# Fitting an antibody to a lysine-rich face of RlpA

Lysine is an awkward residue to bind. Its charged tip is comfortable in water, so a binder that covers it must offer something in return, while the greasy stem calls for different chemistry altogether. This site on RlpA, a probable bacterial endolytic peptidoglycan transglycosylase, mixes several lysines with aromatic rings and small nonpolar residues.

Target sequence: MVTSYYGKKFHGKPTSSGETFDMNGFTAAHKTLPFGTRLKVTNEDNGKTVTVRVNDRGPFKAGRDLDLSYGAAKKIGLIAAGVKTLKVEILE

Starting antibody Fv: VH: EVKLHQSGAELVNPGASVKISCKAPGYTGPDNEFEWVKQRPGHGLEWIGEIFPYYGDTNYNEKFKDKATFTADTSSNTAYMQLSSLTSDDSAVYYCAKFFLEYWGQGTTVTVSS VL: DIELTQSPSSMYASLGERVTITCKASQDINRYLNWFQQKPGKSPKTLIYHADNLEDGVPSRFSGSGSGQDYSLIISSLEFEDMGIYYCLQYKSKPETFGGGTKLELK

A model of the two together, with the target as the first chain:
């Protein structure tokens, strides 16, 4: 999945699921996956992984598949790159 | 790794203006943001404000709204802070930062001559 | 504006001592608080983000705790390299505001 992240601009605002967005949490936005879906996201360049829960909708920009919370992106070393194709596994 | 690089030290006359730059690598999307902080000896740290270059949004601490002006160049991922009508109270180290000050620049010393 | 009161403003401590620095907010900041260390001549360095999360590369002897209005930075066993000034920051509401700092000196 082509994956980016979001954080400070949206921190403290409601997600599409109605939760308050916590940029330091481990959550994700996806266009269609059910809220509560758990994803294992792997950055194959450094071998780091994070498990996130879908609680939001988007990204709606063409060519983007997944947006991570800032905290999740930081855990897998995505912050400096901004956008990367990552391995994503649905857990359930 | 997020590394912020600021422009060099400035020695300026009272009443002049100065423009400090802050260059970040990488991310230029909608959540890209820069924050600015002032540090004077004996006065601690003060948040000046922030800019979100993609949206053009700015938020200024009311204390600095008539002193500081934020701009940015999204193509170079560089933020700027202009300080106007300089006085000795403006002599300080100025930092840029990101993500609620989790990442900091190296600082820019501004000295306003007496 | 939300005020942060840091205590103590300065202290002396011995190597190996447990050090606790407190930060009290004038209202509930819901754990939206970071801790920084600043050494002489250097920019601040993040130690703890979101009240209790250790920044990557920060020694495990550092920890954060607290909720509501009351927050603490703890150094479990003081080392020589821990000398410097420590600051808290709230980002619950704008403007973001800092504590007054705590200068930590070794005996």

Residues are numbered sequentially along each chain, without an antibody numbering scheme. All structures and binding effects here come from computation, not experiment. The starting design, our first lead, has no reliably predicted binding geometry.

## Heavy-chain F52Y and L101F

Compared with the start, F52Y with L101F produces tighter predicted binding. A defined complex emerges, with heavy-chain Y52 in CDR-H2 lying against target K9, plausibly because a flat ring suits a lysine stem. Heavy-chain F101 makes no lasting contact, though it could help indirectly. Both substitutions carry forward into the current lead.

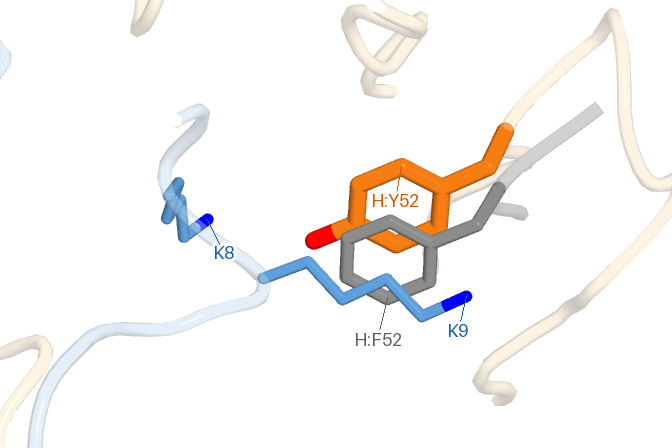
Heavy-chain F52Y beside target K8 and K9, with the old side chain gray, the new one orange and target residues blue. Here and below, any dashes link polar atoms that lie close in one sampled model; the text follows the consensus of the predictions, so the two can differ.

## Heavy-chain N32T, D57F and F100E

With N32T, D57F and F100E, the modelled complex seems far more loosely bound and loses its defined geometry. In the lead, heavy-chain N32 hydrogen-bonds to target Y5, D57 forms a salt bridge with target K9, and F100 rests against target K8 and M23. Three kinds of interaction are disturbed together, so none can be singled out.

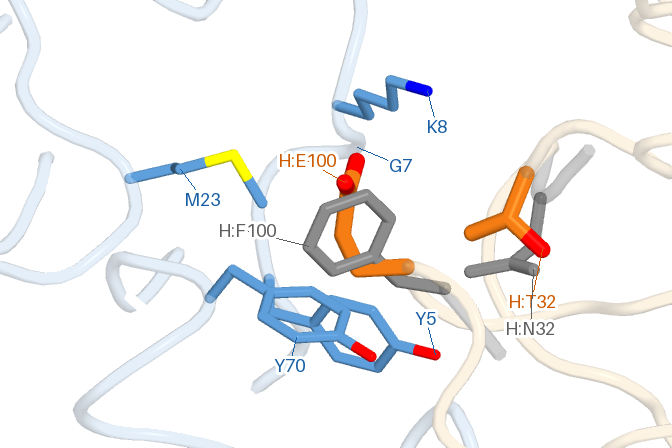
Heavy-chain F100E and N32T with target Y5, K8, M23 and Y70.

## Heavy-chain T28E and light-chain E96K

Judged against the current lead, the T28E/E96K variant's predicted hold is much looser. No dependable arrangement remains. Heavy-chain T28 only grazes the target in the lead, whereas light-chain E96 forms a salt bridge with target K8. Turning that attraction into repulsion is the likelier cause.

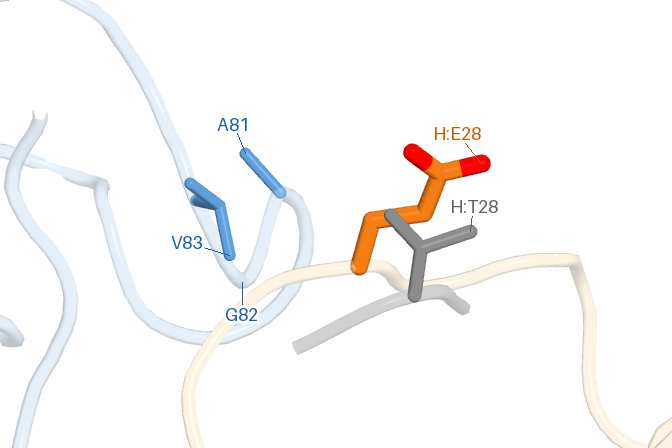
Heavy-chain T28E, laid onto the earlier design's pose, with target A81, G82 and V83.

## Heavy-chain T58S, light-chain Y49Q and E96D

In the T58S/Y49Q/E96D variant, predicted recognition is greatly improved over the current lead. Light-chain Q49, a framework residue, keeps the tyrosine's contact with target K74 and adds a hydrogen bond to target Y70. Light-chain D96 preserves the bridge to target K8, and heavy-chain position 58 remains uninvolved.

Heavy-chain F100 now reaches target Y70, while light-chain Y32 and Y91 settle against target D22 and H11, respectively. Heavy-chain F99 gives up target A80. The slimmer side chains may let the surfaces close together, though the credit is shared. This becomes the current lead.

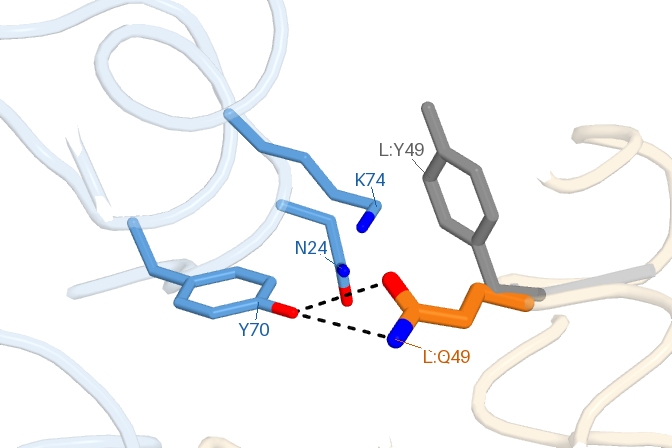
Light-chain Y49Q with target N24, Y70 and K74.

## Heavy-chain Y55V and light-chain Q49W

Together, Y55V and Q49W sharply weaken predicted affinity. Heavy-chain Y55 covers target K9 and F10, but valine scarcely reaches K9. Light-chain W49 touches target N24, G71 and K74 without the hydrogen bond to Y70, and light-chain Y91 loses packing against target H11 and N24. The bulky indole may be displacing its neighbors.

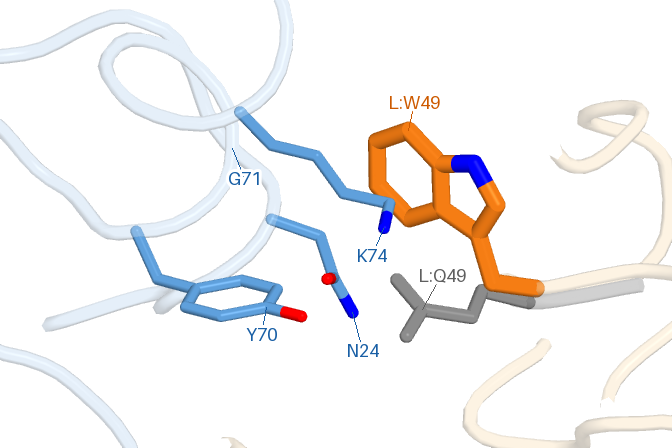
Light-chain Q49W with target N24, Y70, G71 and K74.

## Heavy-chain G29Q and Y55E

Against the current lead, G29Q with Y55E produces roughly equivalent predicted binding. Heavy-chain Q29 brushes more of the target than glycine does, including K61 and R64, but only lightly. Heavy-chain E55 trades ring packing on target K9 and F10 for a salt bridge to K9, perhaps an even exchange. The lead is unchanged.

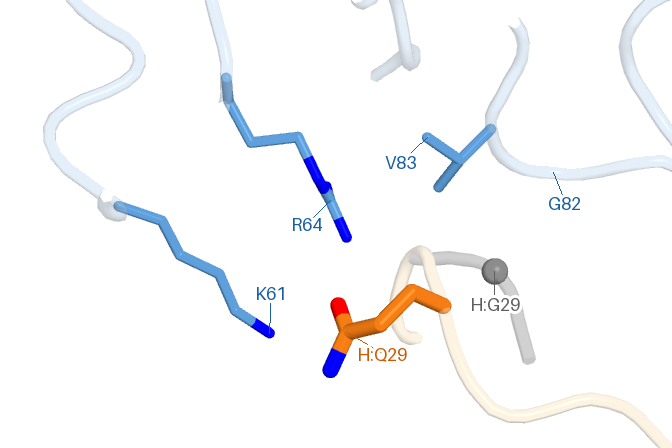
Heavy-chain G29Q with target K61, R64, G82 and V83.

## Heavy-chain F99I and light-chain E55L

With F99I and E55L, the modelled complex seems much more loosely bound. Heavy-chain I99 still meets target I79, but light-chain L55 replaces a salt bridge to target K74 with mere packing, probably a poor return for covering a charge. Heavy-chain Y27 also slips off target A80 and G82, and new contacts with target Y70 do not compensate.

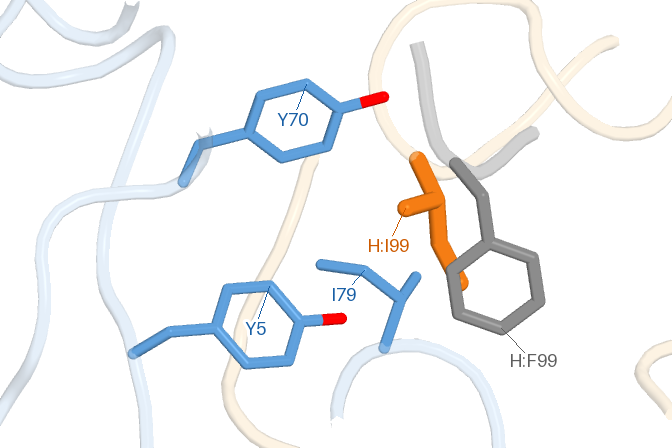
Heavy-chain F99I with target Y5, Y70 and I79.

## Heavy-chain G29L, light-chain Y32P and D56G

The G29L/Y32P/D56G variant's predicted hold is far looser than the current lead's. Light-chain Y32 lies against target H11 and D22 and hydrogen-bonds to D22. Proline has neither the reach nor a donor, and only skims H11. Heavy-chain L29 and light-chain G56 make no persistent contacts, while heavy-chain Y27 loses its bond to target Y5.

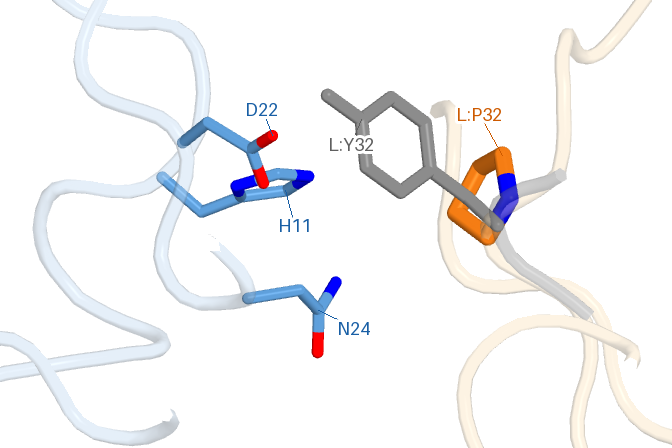
Light-chain Y32P with target H11, D22 and N24.

## Heavy-chain D31Y, D57E and E102D

In the D31Y/D57E/E102D variant, predicted recognition is poorer than in the current lead. Locally, things look attractive: heavy-chain Y31 gains contacts with target S4 and R64, and both altered acids keep their bridges to target K9 and K74. However, heavy-chain Y27 and P30 lose contacts with target Y5, suggesting that the new ring unsettles CDR-H1.

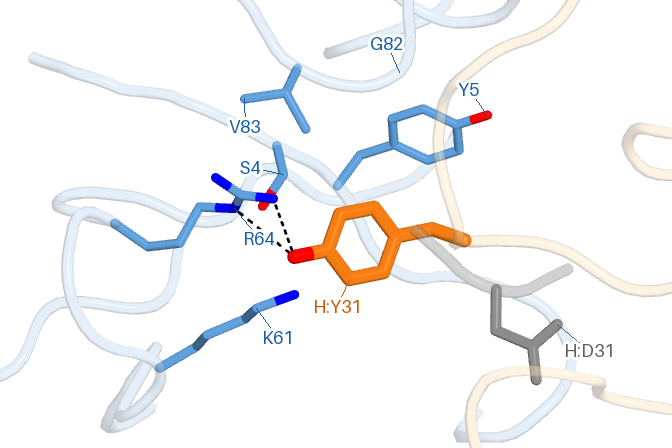
Heavy-chain D31Y with target S4, Y5 and R64.

## Heavy-chain E102D and light-chain N53E

Pairing E102D with N53E improves predicted affinity. The contacts do not explain why: heavy-chain D102 loses the steady bridge to target K74, and light-chain position 53 has no stable partner before or after. Extra negative charge facing a lysine-rich surface might help at longer range. Both substitutions join the current lead.

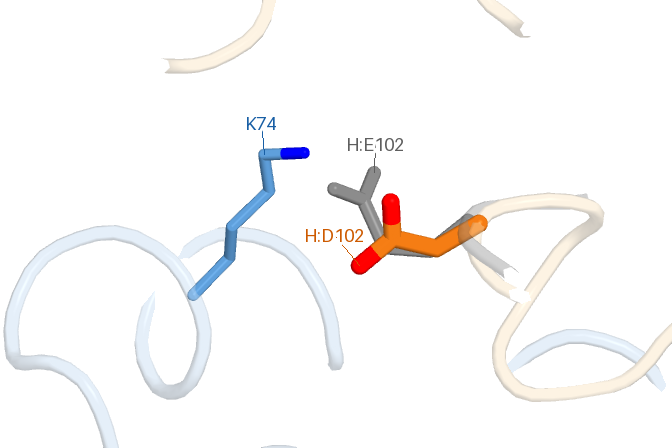
Heavy-chain E102D with target K74.

## Heavy-chain Y55R and F99W

Compared with the current lead, Y55R with F99W produces much looser predicted binding. Heavy-chain W99 contacts target I79 just as phenylalanine does. Heavy-chain R55, however, gives up packing on target K9 and F10 and puts a positive charge beside K9. Given the earlier tolerance of glutamate here, repulsion is a reasonable suspect.

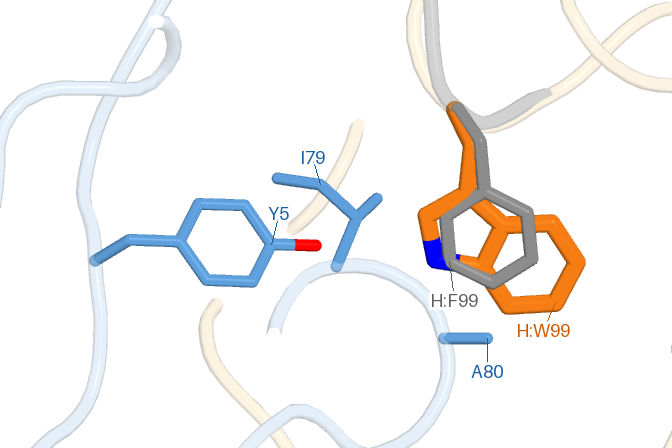
Heavy-chain F99W with target Y5, I79 and A80.

## Heavy-chain Y103S, light-chain Y32F and D96R

With Y103S, Y32F and D96R, the modelled complex seems far more loosely bound, with no settled geometry. Heavy-chain Y103 has only a glancing contact with target A80 to lose. Light-chain F32 lacks the hydroxyl for bonding to target D22, and light-chain R96 reverses the charge facing target K8, probably the more disruptive change.

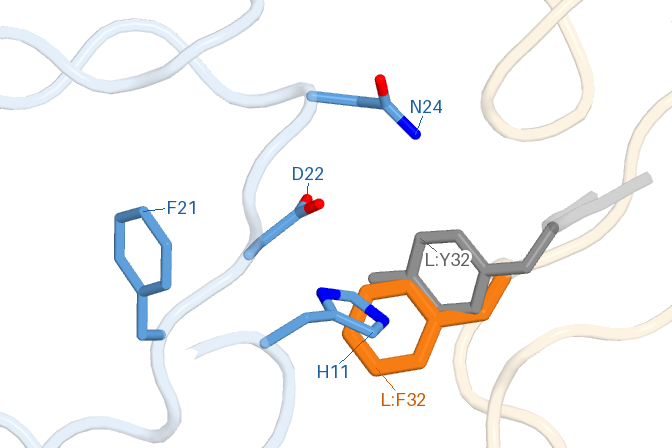
Light-chain Y32F with target H11, D22 and N24.

## Heavy-chain P30T and light-chain Q49Y

Judged against the current lead, the P30T/Q49Y variant's predicted hold is much looser. Heavy-chain P30 nestles against target S4, Y5 and G82, whereas threonine just brushes Y5 and R64. Restoring light-chain Y49 replaces hydrogen bonds to target Y70 and K74 with packing on K74 alone. Heavy-chain D102 picks up both partners, apparently to little benefit.

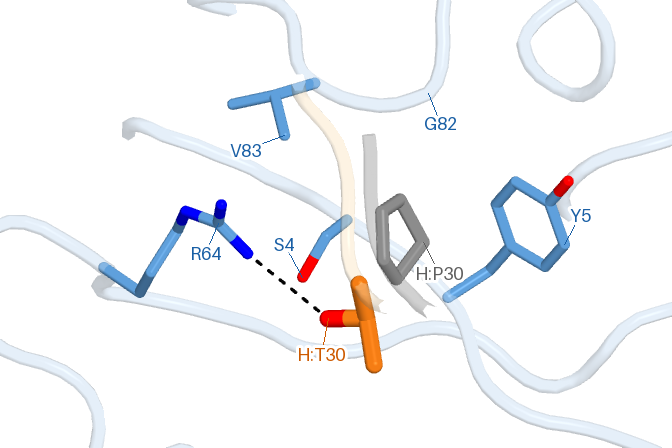
Heavy-chain P30T with target S4, Y5, R64 and G82.

## Heavy-chain D57W and F100L

In the D57W/F100L variant, predicted recognition is far poorer, and no reliable complex forms. Tryptophan cannot replace the salt bridge from heavy-chain D57 to target K9. Leucine stays nonpolar but lacks the broad face with which heavy-chain F100 spans target K8, M23 and Y70. Either loss could be responsible.

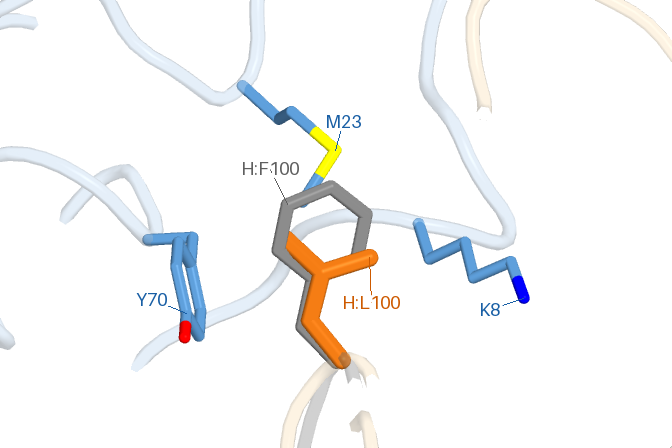
Heavy-chain F100L with target K8, M23 and Y70.

## Heavy-chain T28E, Y54P and D57H

Combining T28E, Y54P and D57H greatly weakens predicted affinity. Heavy-chain position 28 stays peripheral, and P54 drops a faint contact with target K61. The clearer damage is at target K9, which loses both its bridge from heavy-chain position 57 and its cover from heavy-chain Y55. Proline may also distort CDR-H2.

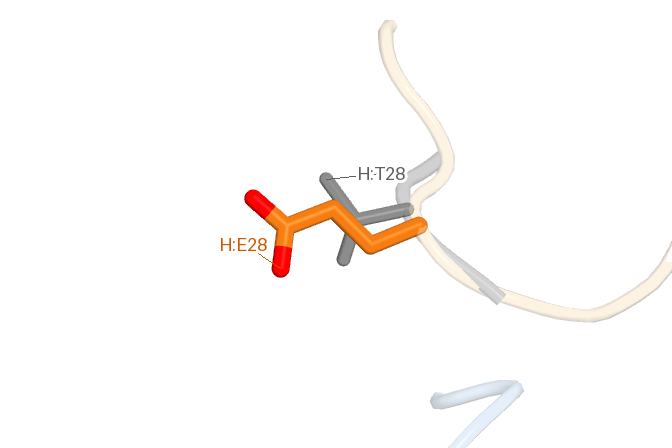
Heavy-chain T28E, with no target residue close enough to be drawn.

## Heavy-chain Y52W and light-chain D96G

Relative to the current lead, Y52W with D96G produces far looser predicted binding. The antibody no longer finds a dependable position. Tryptophan may crowd the spot where heavy-chain Y52 meets target K9. Light-chain G96 removes the acid facing target K8, hinting that losing the charge is costly even without reversing it.

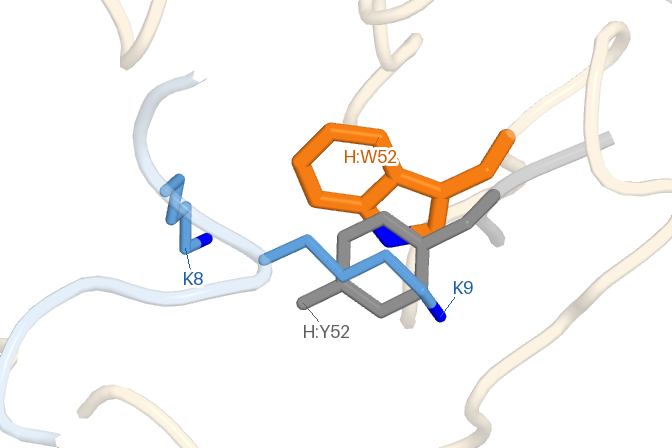
Heavy-chain Y52W with target K8 and K9.

## Heavy-chain Y27F and D57R, light-chain E55D

With Y27F, D57R and E55D, the modelled complex seems much more loosely bound and lacks a trustworthy geometry. Heavy-chain F27 has no hydroxyl to offer target Y5, and light-chain D55 may fall short of the glutamate's partner, target K74. Heavy-chain R57 looks most damaging, placing a cation where aspartate pairs with target K9.

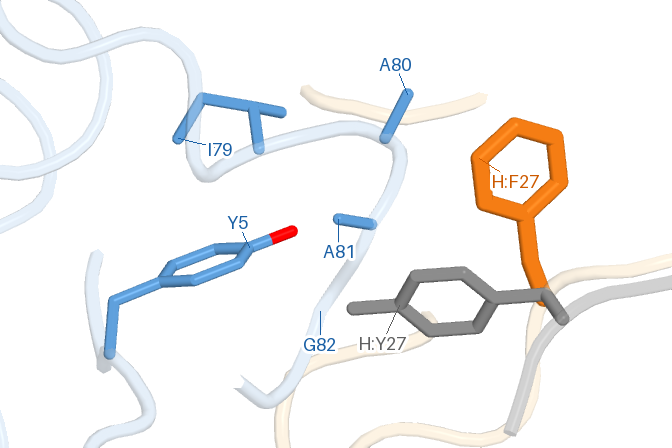
Heavy-chain Y27F, laid onto the earlier design's pose, with target Y5, A80 and G82.

## Heavy-chain E33D and F101S

The E33D/F101S variant's predicted hold is far looser than the current lead's. Heavy-chain E33 lies against target K8, which the shorter aspartate hardly reaches. Heavy-chain S101 loses the ring's slight touch on K8 and perhaps its support for the loops. Despite new contacts elsewhere, heavy-chain Y27 and N32 both lose their hydrogen bonds to target Y5.

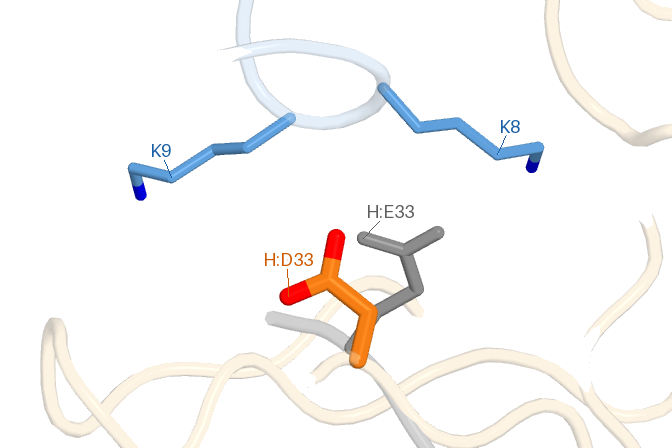
Heavy-chain E33D with target K8 and K9.

## The resulting design

The best design carries heavy-chain F52Y, T58S, L101F and E102D, with light-chain Y49Q, N53E and E96D. It is predicted to bind far better than the start, through a well-defined interface.

Final sequence: VH: EVKLHQSGAELVNPGASVKISCKAPGYTGPDNEFEWVKQRPGHGLEWIGEIYPYYGDSNYNEKFKDKATFTADTSSNTAYMQLSSLTSDDSAVYYCAKFFFDYWGQGTTVTVSS VL: DIELTQSPSSMYASLGERVTITCKASQDINRYLNWFQQKPGKSPKTLIQHADELEDGVPSRFSGSGSGQDYSLIISSLEFEDMGIYYCLQYKSKPDTFGGGTKLELK

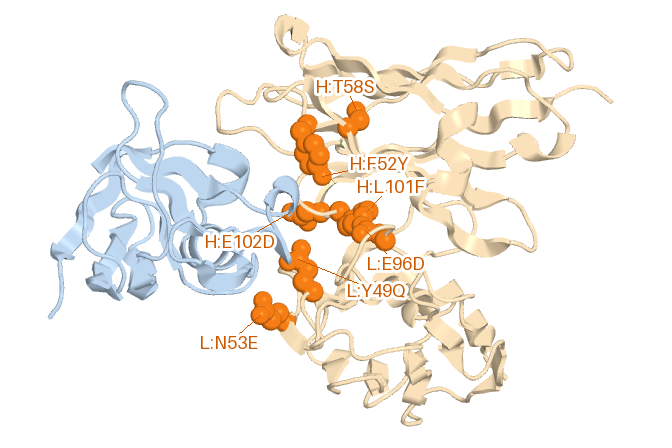
The whole final complex, with the target pale blue, the binder pale orange and side chains that differ from the start as orange spheres.

## What this target wants

The predictions favor pairing the target's lysines with acids. Target K8 takes salt bridges from heavy-chain E35 and E50 and light-chain D96, target K9 from heavy-chain D57, and target K74 from light-chain E55. Packing completes the fit, with heavy-chain E33 and F100 against K8 and heavy-chain Y52 and Y55 against K9. Glutamate also appears tolerable at heavy-chain position 55.

Around those charges, the models favor rings and well-placed hydrogen bonds. Heavy-chain F100 extends to target M23 and Y70, and F99 covers target I79. Heavy-chain Y27, P30 and N32 hold target Y5. Light-chain Y32 and Y91 engage target H11 and the stretch from D22 to N24, while light-chain position 49 seems to suit a slim, polar glutamine between target Y70 and K74.

The predictions argue against adding positive charge near target K8 or K9, removing the acids at heavy-chain 57 and light-chain 55 and 96, or gaining peripheral contacts at the expense of those with target Y5. Since every candidate combines substitutions, these position-by-position preferences remain inferences.